Changing a minibinder against an octopus fatty acyl-CoA reductase

The surface this binder covers combines an exposed, largely hydrophobic strand with neighbouring helices and loops. It belongs to the putative fatty acyl-CoA reductase CG5065 isoform X1 of Octopus bimaculoides, and the sequence used may be just one domain. All structures and outcomes here come from computation, not from experiment.

Target sequence: METKPLPSVAEYYAGKCMFITGATGFIGKVLIEKLLRCCPGIKTIYMLMRPKKGQSIDERFQDLLHSRPFDKLWKERPDFHRVLHPIEGDIMEEKLGLKDRDSKLLSEEVEIVFHSAATIRFDEHISFSSNQSIKK

Starting binder, 82 residues: SSKPQEAFDKLFFPRLSNKSYLAEEKEVEVDGETRKVIVLDVGPVMQALFDGDIEALKRLKEESENENTKALIQELIDKLSQ

The binder's second strand pairs with the target's through backbone hydrogen bonds to target Glu111, Val113 and His115, while its second helix rests against target Ile27 and Ala118. Each mutant carries swaps in the binder and is compared with the baseline, the best design so far.

The first mutant combines Leu40Val, Gly43Ala and Pro44Leu. Leu40 and Gly43 both make backbone bonds to target His115, Leu40 also lies against target Phe114, and Pro44 meets target Ala118. The mutant is predicted to destabilize the complex. No reliable pose emerges, but a methyl group at position 43 may crowd the closely paired backbones.

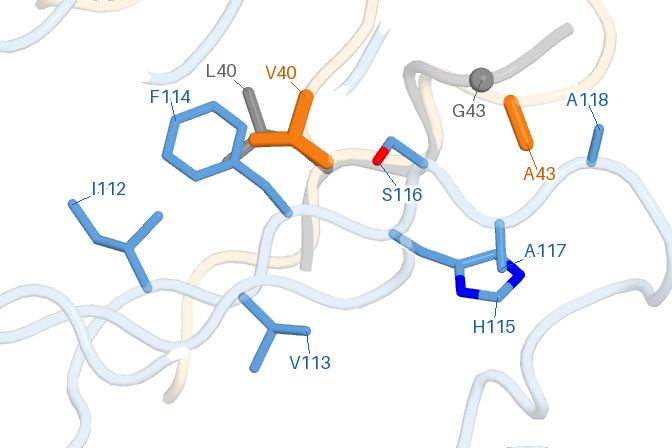
Leu40Val and Gly43Ala beside target Phe114 and His115, with old side chains gray, new ones orange and target residues blue. The close-ups each come from a single predicted structure, whose polar contacts are dashed; the description keeps to bonds found in a majority of the models.

Next come Phe8Ala, Glu29Ile and Val42Ala. Phe8 leans on target Lys34, Glu29 grazes target Ser107, and Val42 touches target Ser116 while bonding to the His115 backbone. Computed binding goes down sharply, and the binder's placement becomes uncertain. Both alanines remove hydrophobic surface from the interface, a plausible cause.

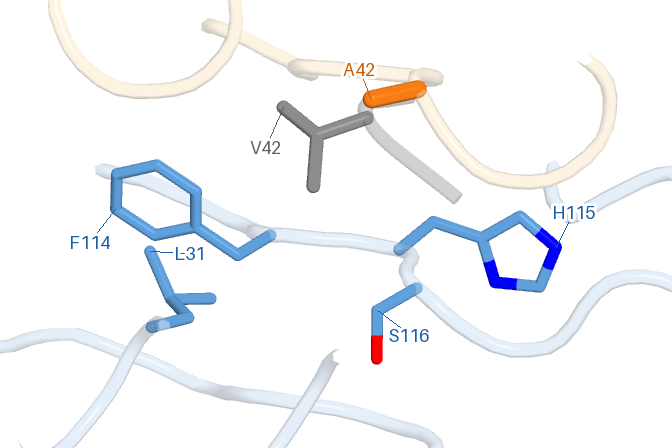
Val42Ala near target Leu31, Phe114, His115 and Ser116.

Phe8Asp and Glu29Tyr again replace the ring on target Lys34 and the glutamate near target Ser107. This mutant scores below the baseline and has no dependable pose. Aspartate could in principle pair with the lysine, but charge may be a poor substitute for nonpolar packing here.

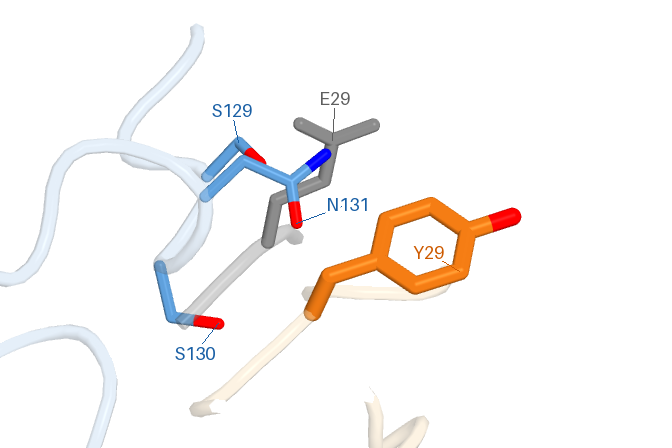
Glu29Tyr near target Ser129, Ser130 and Asn131.

Phe8Ile and Pro44Trp alter the residues touching target Lys34 and Ala118, respectively. The pair is predicted to be neutral, so the baseline stays. Ile8 now meets target Val30 and Trp44 reaches target Arg121, while binder Val42 leaves target Ser116. Contacts seem to be traded evenly, and position 8 appears to tolerate another sizeable hydrophobic residue.

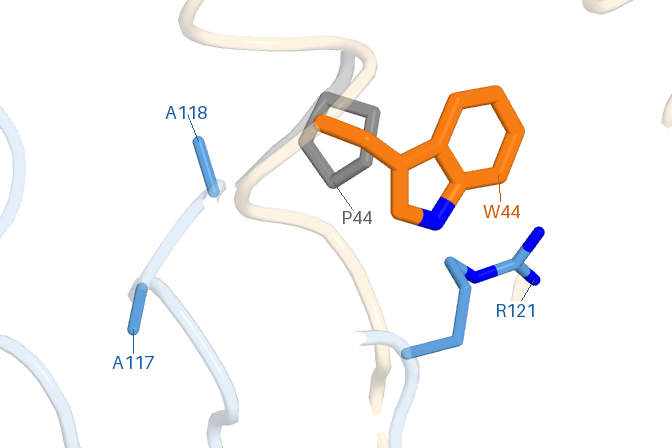
Pro44Trp with target Ala117, Ala118 and Arg121.

Another mutant carries Leu16Met, Lys26Ser and Met46Pro. Leu16 has no lasting target contact, Lys26 forms a salt bridge with target Asp123, and Met46 sits against target Ile27. The result is a predicted loss, without a trustworthy pose. Serine cannot keep the salt bridge, and proline may distort the second helix; either could be responsible.

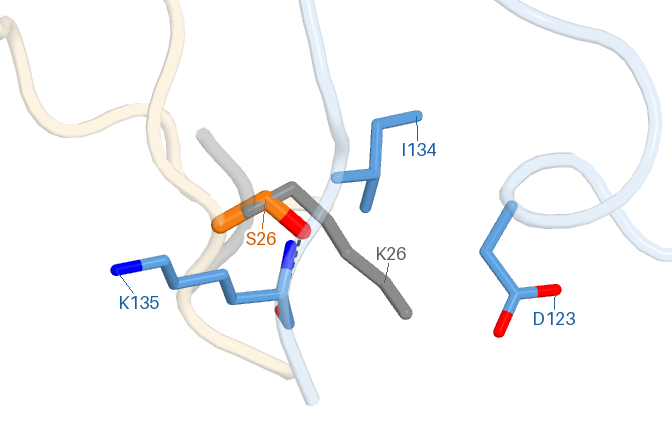
Lys26Ser near target Asp123, Ile134 and Lys135.

Phe12Thr replaces a residue with no regular partner, and Asp41Trp replaces one close to the like charge of target Asp123. Together they are predicted to be deleterious, and the pose is unresolved. Any relief of repulsion may be outweighed by the difficulty of fitting tryptophan beside the paired strands.

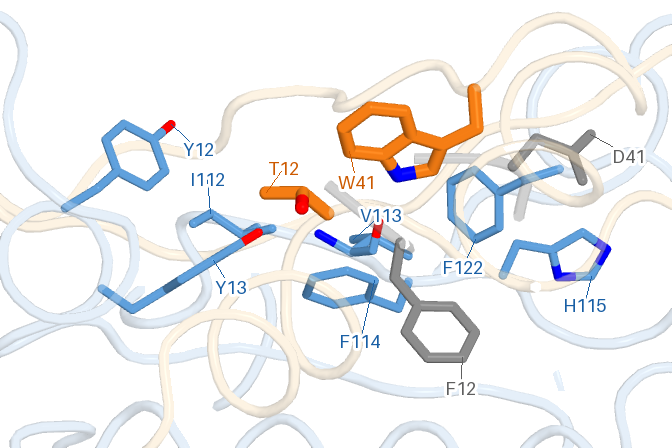
Asp41Trp and Phe12Thr laid onto the earlier design's pose, with target Tyr12, Tyr13, His115 and Phe122.

Phe8Gln and Phe12Gln make two rings of the first helix polar, of which only Phe8 holds a steady contact, with target Lys34. Computed binding falls, and no convincing pose is found. Alanine, aspartate and glutamine at position 8 all accompany losses while isoleucine does not, suggesting a need for hydrophobic bulk, though none is tested alone.

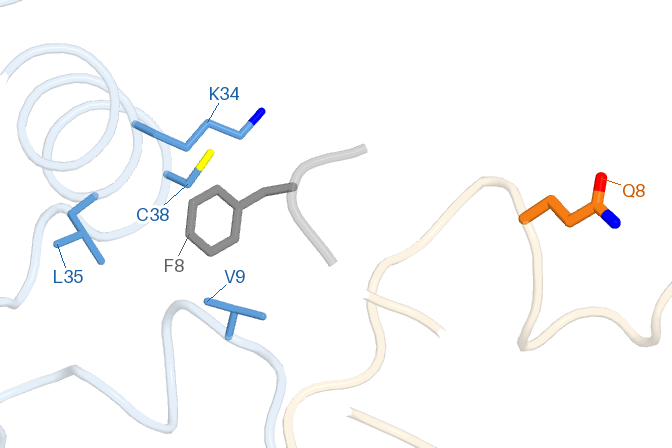
Phe8Gln laid onto the earlier design's pose, near target Val9, Lys34, Leu35 and Cys38.

Now take Asp9Trp, Glu27Thr and Pro44Gly. Neither acidic residue engages the target consistently, while Pro44 rests on target Ala118. The mutant is predicted to stabilize the complex greatly and becomes the baseline, carrying all three swaps forward. Trp9 lies against target Lys34, Thr27 remains unengaged, and Gly44 only brushes Ala118. Binder Phe13 gains target Cys38, Leu16 makes a backbone bond to target Tyr13, and Ser17 meets target Val9. Better seating of the first helix probably explains the gain, but no single swap can be credited.

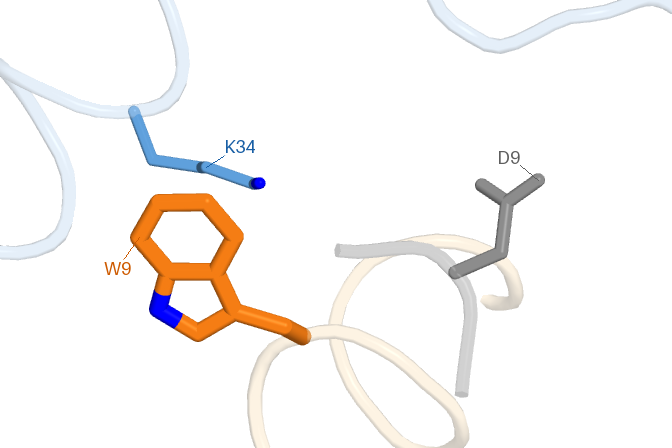
Asp9Trp beside target Lys34, with the old binder laid onto the new pose.

Lys19Gly, Ser20Gly and Leu40Ile follow. Lys19 skims target Tyr12, Ser20 has no stable partner, and Leu40 covers target Phe114. The mutant scores level with the baseline and is not kept. Neither glycine engages the target, while Ile40 preserves the strand pairing and adds target Ile112. Isoleucine suits a strand, but the extra contact brings no net predicted gain.

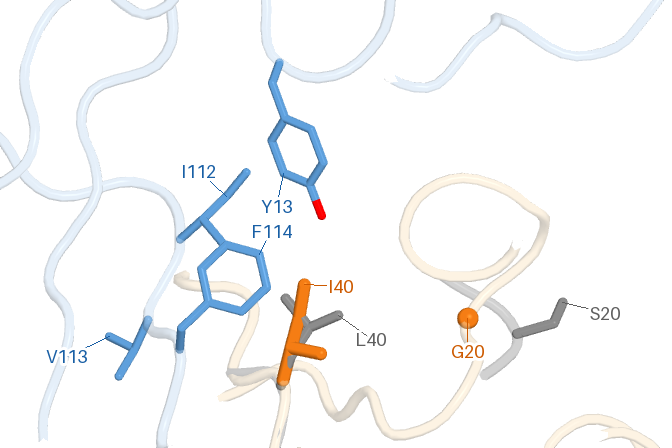
Leu40Ile and Ser20Gly with target Tyr13, Ile112, Val113 and Phe114.

Consider Ser17Thr, Glu24Gly and Glu29Met. Ser17 hydrogen-bonds to the backbone of target Pro7 and touches target Val9 and Tyr12. Glu24 is near target Asp123, and Glu29 lightly meets the loop around target Asn131. The combination is predicted to destabilize the complex. Gly24 and Met29 contribute little contact, and Thr17 keeps only Tyr12, perhaps because its added methyl disturbs a snug fit.

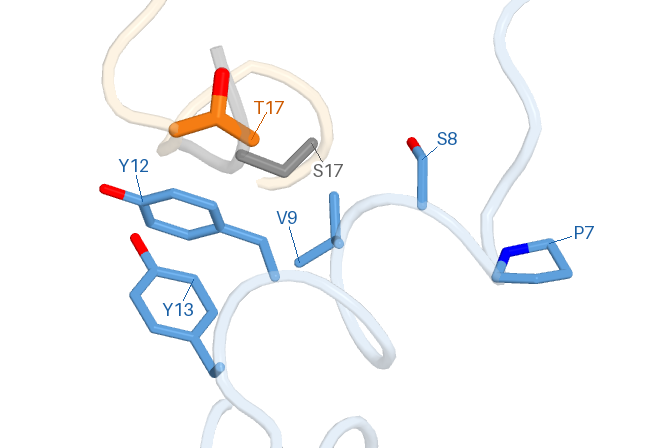
Ser17Thr among target Pro7, Ser8, Val9, Tyr12 and Tyr13.

Lys19Gly and Leu40Ile return without Ser20Gly, changing the residues by target Tyr12 and Phe114. This time there is a large predicted loss. Ile40 makes the same contacts as before, but binder Phe8, Phe13 and Leu16 let go of target Val30, Cys38 and Tyr13, respectively. Gly20 apparently compensates in the earlier mutant, possibly by giving the loop freedom to seat the first helix.

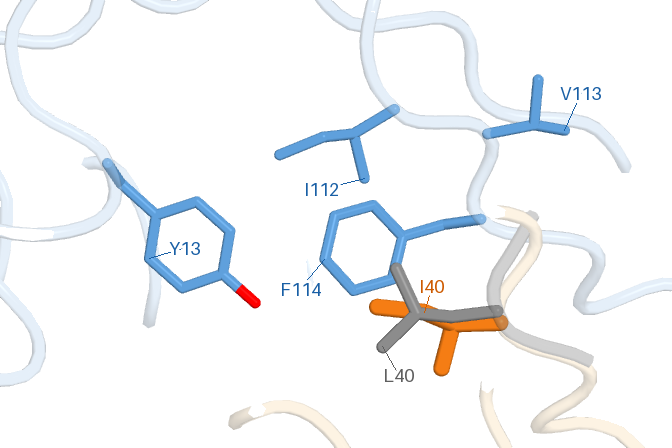
Leu40Ile with target Tyr13, Ile112, Val113 and Phe114.

Val37Ile, Ile38Phe and Met46Tyr enlarge three side chains. Val37 has only glancing contact with the target strand, Ile38 pairs with it through the backbone, and Met46 touches target Ile27. The mutant scores far below the baseline. The pairing and the Ile27 contact survive, and Ile37 reaches target Glu111 and Phe128, but binder Phe8 loses target Val30 and Lys34. The added bulk may shift the first helix.

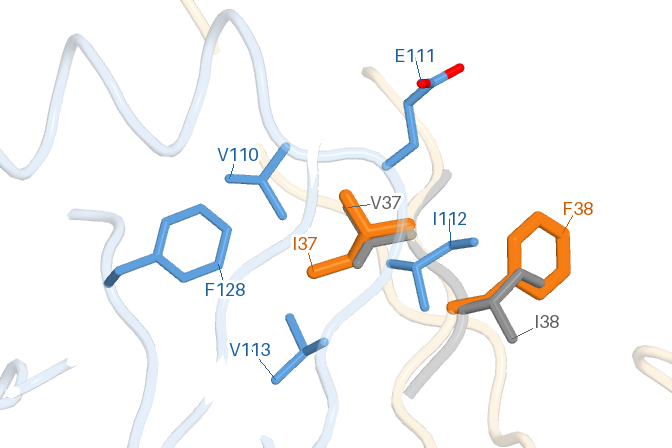
Ile38Phe and Val37Ile near target Glu111, Val113 and Phe128.

In the mutant with Phe13Ile, Ser17Ala and Phe50Glu, all three sites are well engaged beforehand. Phe13 nestles among target Val9, Lys34, Leu35 and Cys38, Ser17 bonds to target Pro7, and Phe50 covers target Phe26, Ile27 and Val30. Computed binding goes down steeply. Ile13 retains only Val9, Ala17 loses the hydrogen bond, and Glu50 gives up Val30 while placing a charge on a nonpolar patch. Each could contribute.

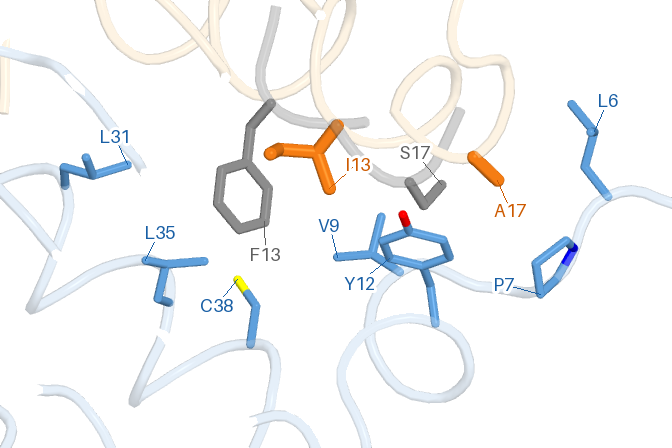
Ser17Ala and Phe13Ile with target Pro7, Val9, Tyr12, Leu35 and Cys38.

Leu16Lys and Val39Ala change a residue whose backbone bonds to target Tyr13 and one that lies on target Val113. They are predicted to be strongly deleterious. Lys16 loses that bond, Ala39 hardly reaches Val113, and binder Phe13 slips off target Lys34 and Cys38. Both the helix and the strand appear to loosen.

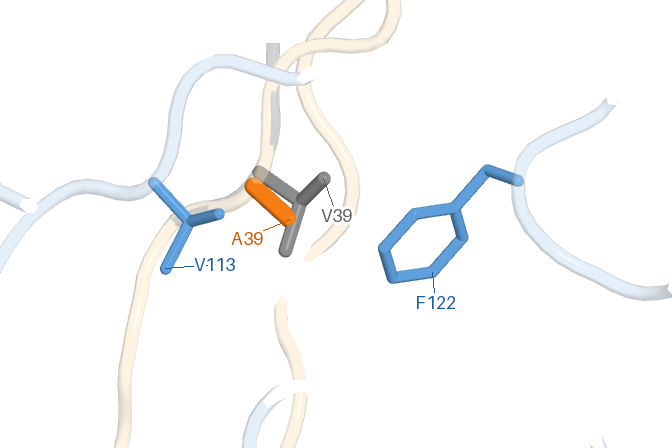
Val39Ala beside target Val113 and Phe122.

Pro14Lys is paired with Val42Ala. Pro14 makes slight contact with target Val9, whereas Val42 fits against target Phe114 and Ser116. A large predicted loss follows, with no credible pose. Both mutants containing Val42Ala fare very poorly, which points toward the valine's side chain without isolating it.

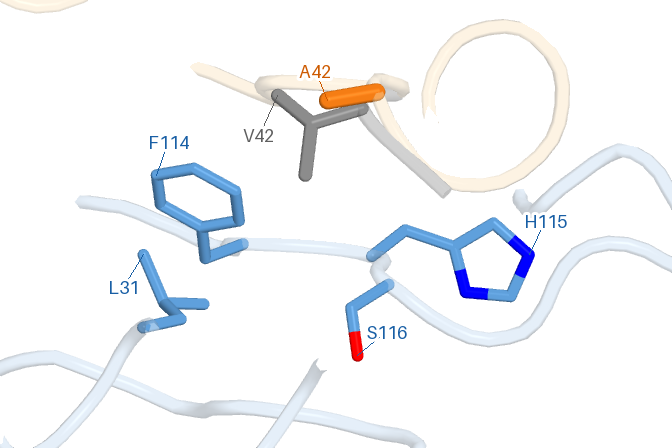
Val42Ala near target Leu31, Phe114, His115 and Ser116.

With Asp31Leu and Val39Ile, the old residues are an aspartate salt-bridged to target Lys104, though near target Glu108, and the valine on target Val113. The mutant scores below the baseline. Ile39 adds target Phe122, but Leu31 merely grazes target Asn131. The lost salt bridge may outweigh the extra packing.

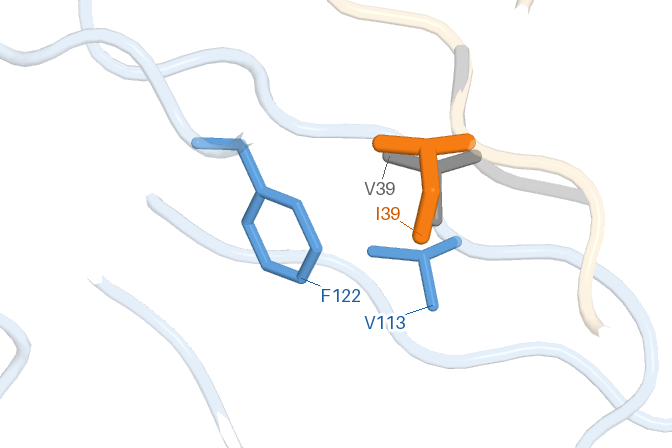
Val39Ile beside target Val113 and Phe122.

Trp9Asn and Lys79Tyr replace the ring on target Lys34 and a fourth-helix residue with no persistent target contact. They are predicted to stabilize the complex, and both enter the baseline. Asn9 hydrogen-bonds to Lys34, Tyr79 stays unengaged, and binder Lys26 gains target Ile134, although some contacts with target Ser107 and Glu108 disappear. An amide plausibly suits the lysine's charged tip, but an indirect effect of Tyr79 remains possible.

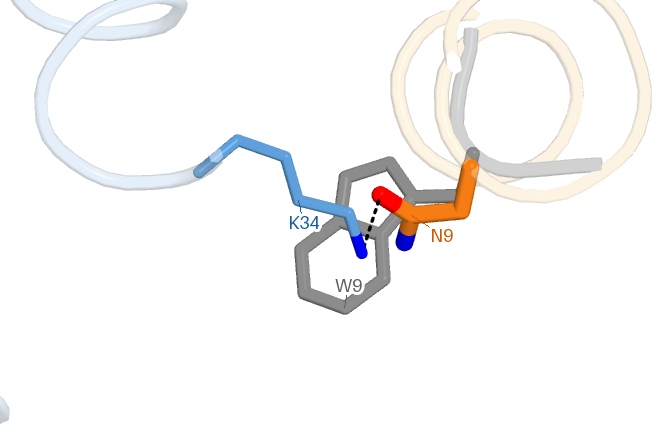
Trp9Asn beside target Lys34.

This mutant is the best overall. It differs from the start by Asp9Asn, Glu27Thr, Pro44Gly and Lys79Tyr, scores far above it, and has a confidently predicted interface.

Final binder: SSKPQEAFNKLFFPRLSNKSYLAEEKTVEVDGETRKVIVLDVGGVMQALFDGDIEALKRLKEESENENTKALIQELIDYLSQ

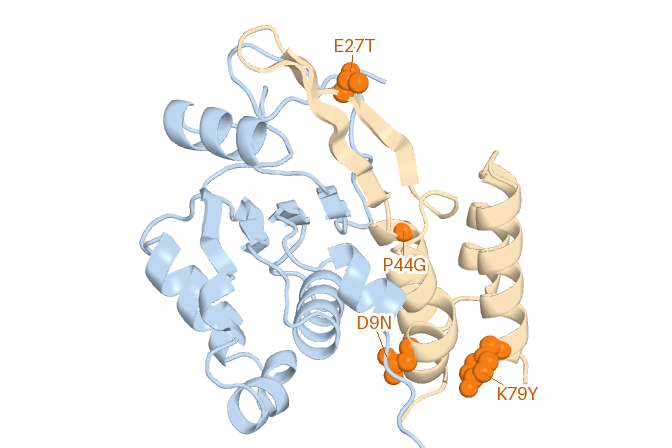
The whole final complex, with the target pale blue, the binder pale orange and side chains that differ from the start as orange spheres.

The predictions favor a binder that pairs with target Glu111, Val113 and His115 through the backbones of Ile38, Leu40, Val42 and Gly43, with medium hydrophobic side chains at binder positions 39, 40 and 42 and glycine at 43. They also favor broad nonpolar cover of the target's helices: Phe8 on target Val30 and Lys34, Phe13 between target Val9 and Cys38, and Met46 and Phe50 on target Ile27. Polar groups fit at the margins, with Asn9 at target Lys34, Asp31 at target Lys104, and a small serine at binder position 17.

The predictions disfavor shrinking the hydrophobic anchors or making them polar, crowding the paired strands, and putting proline within the second helix. Because swaps are always tested together, these preferences are inferences, but new local contacts repeatedly fail to raise computed binding when the binder's first helix loses its hold.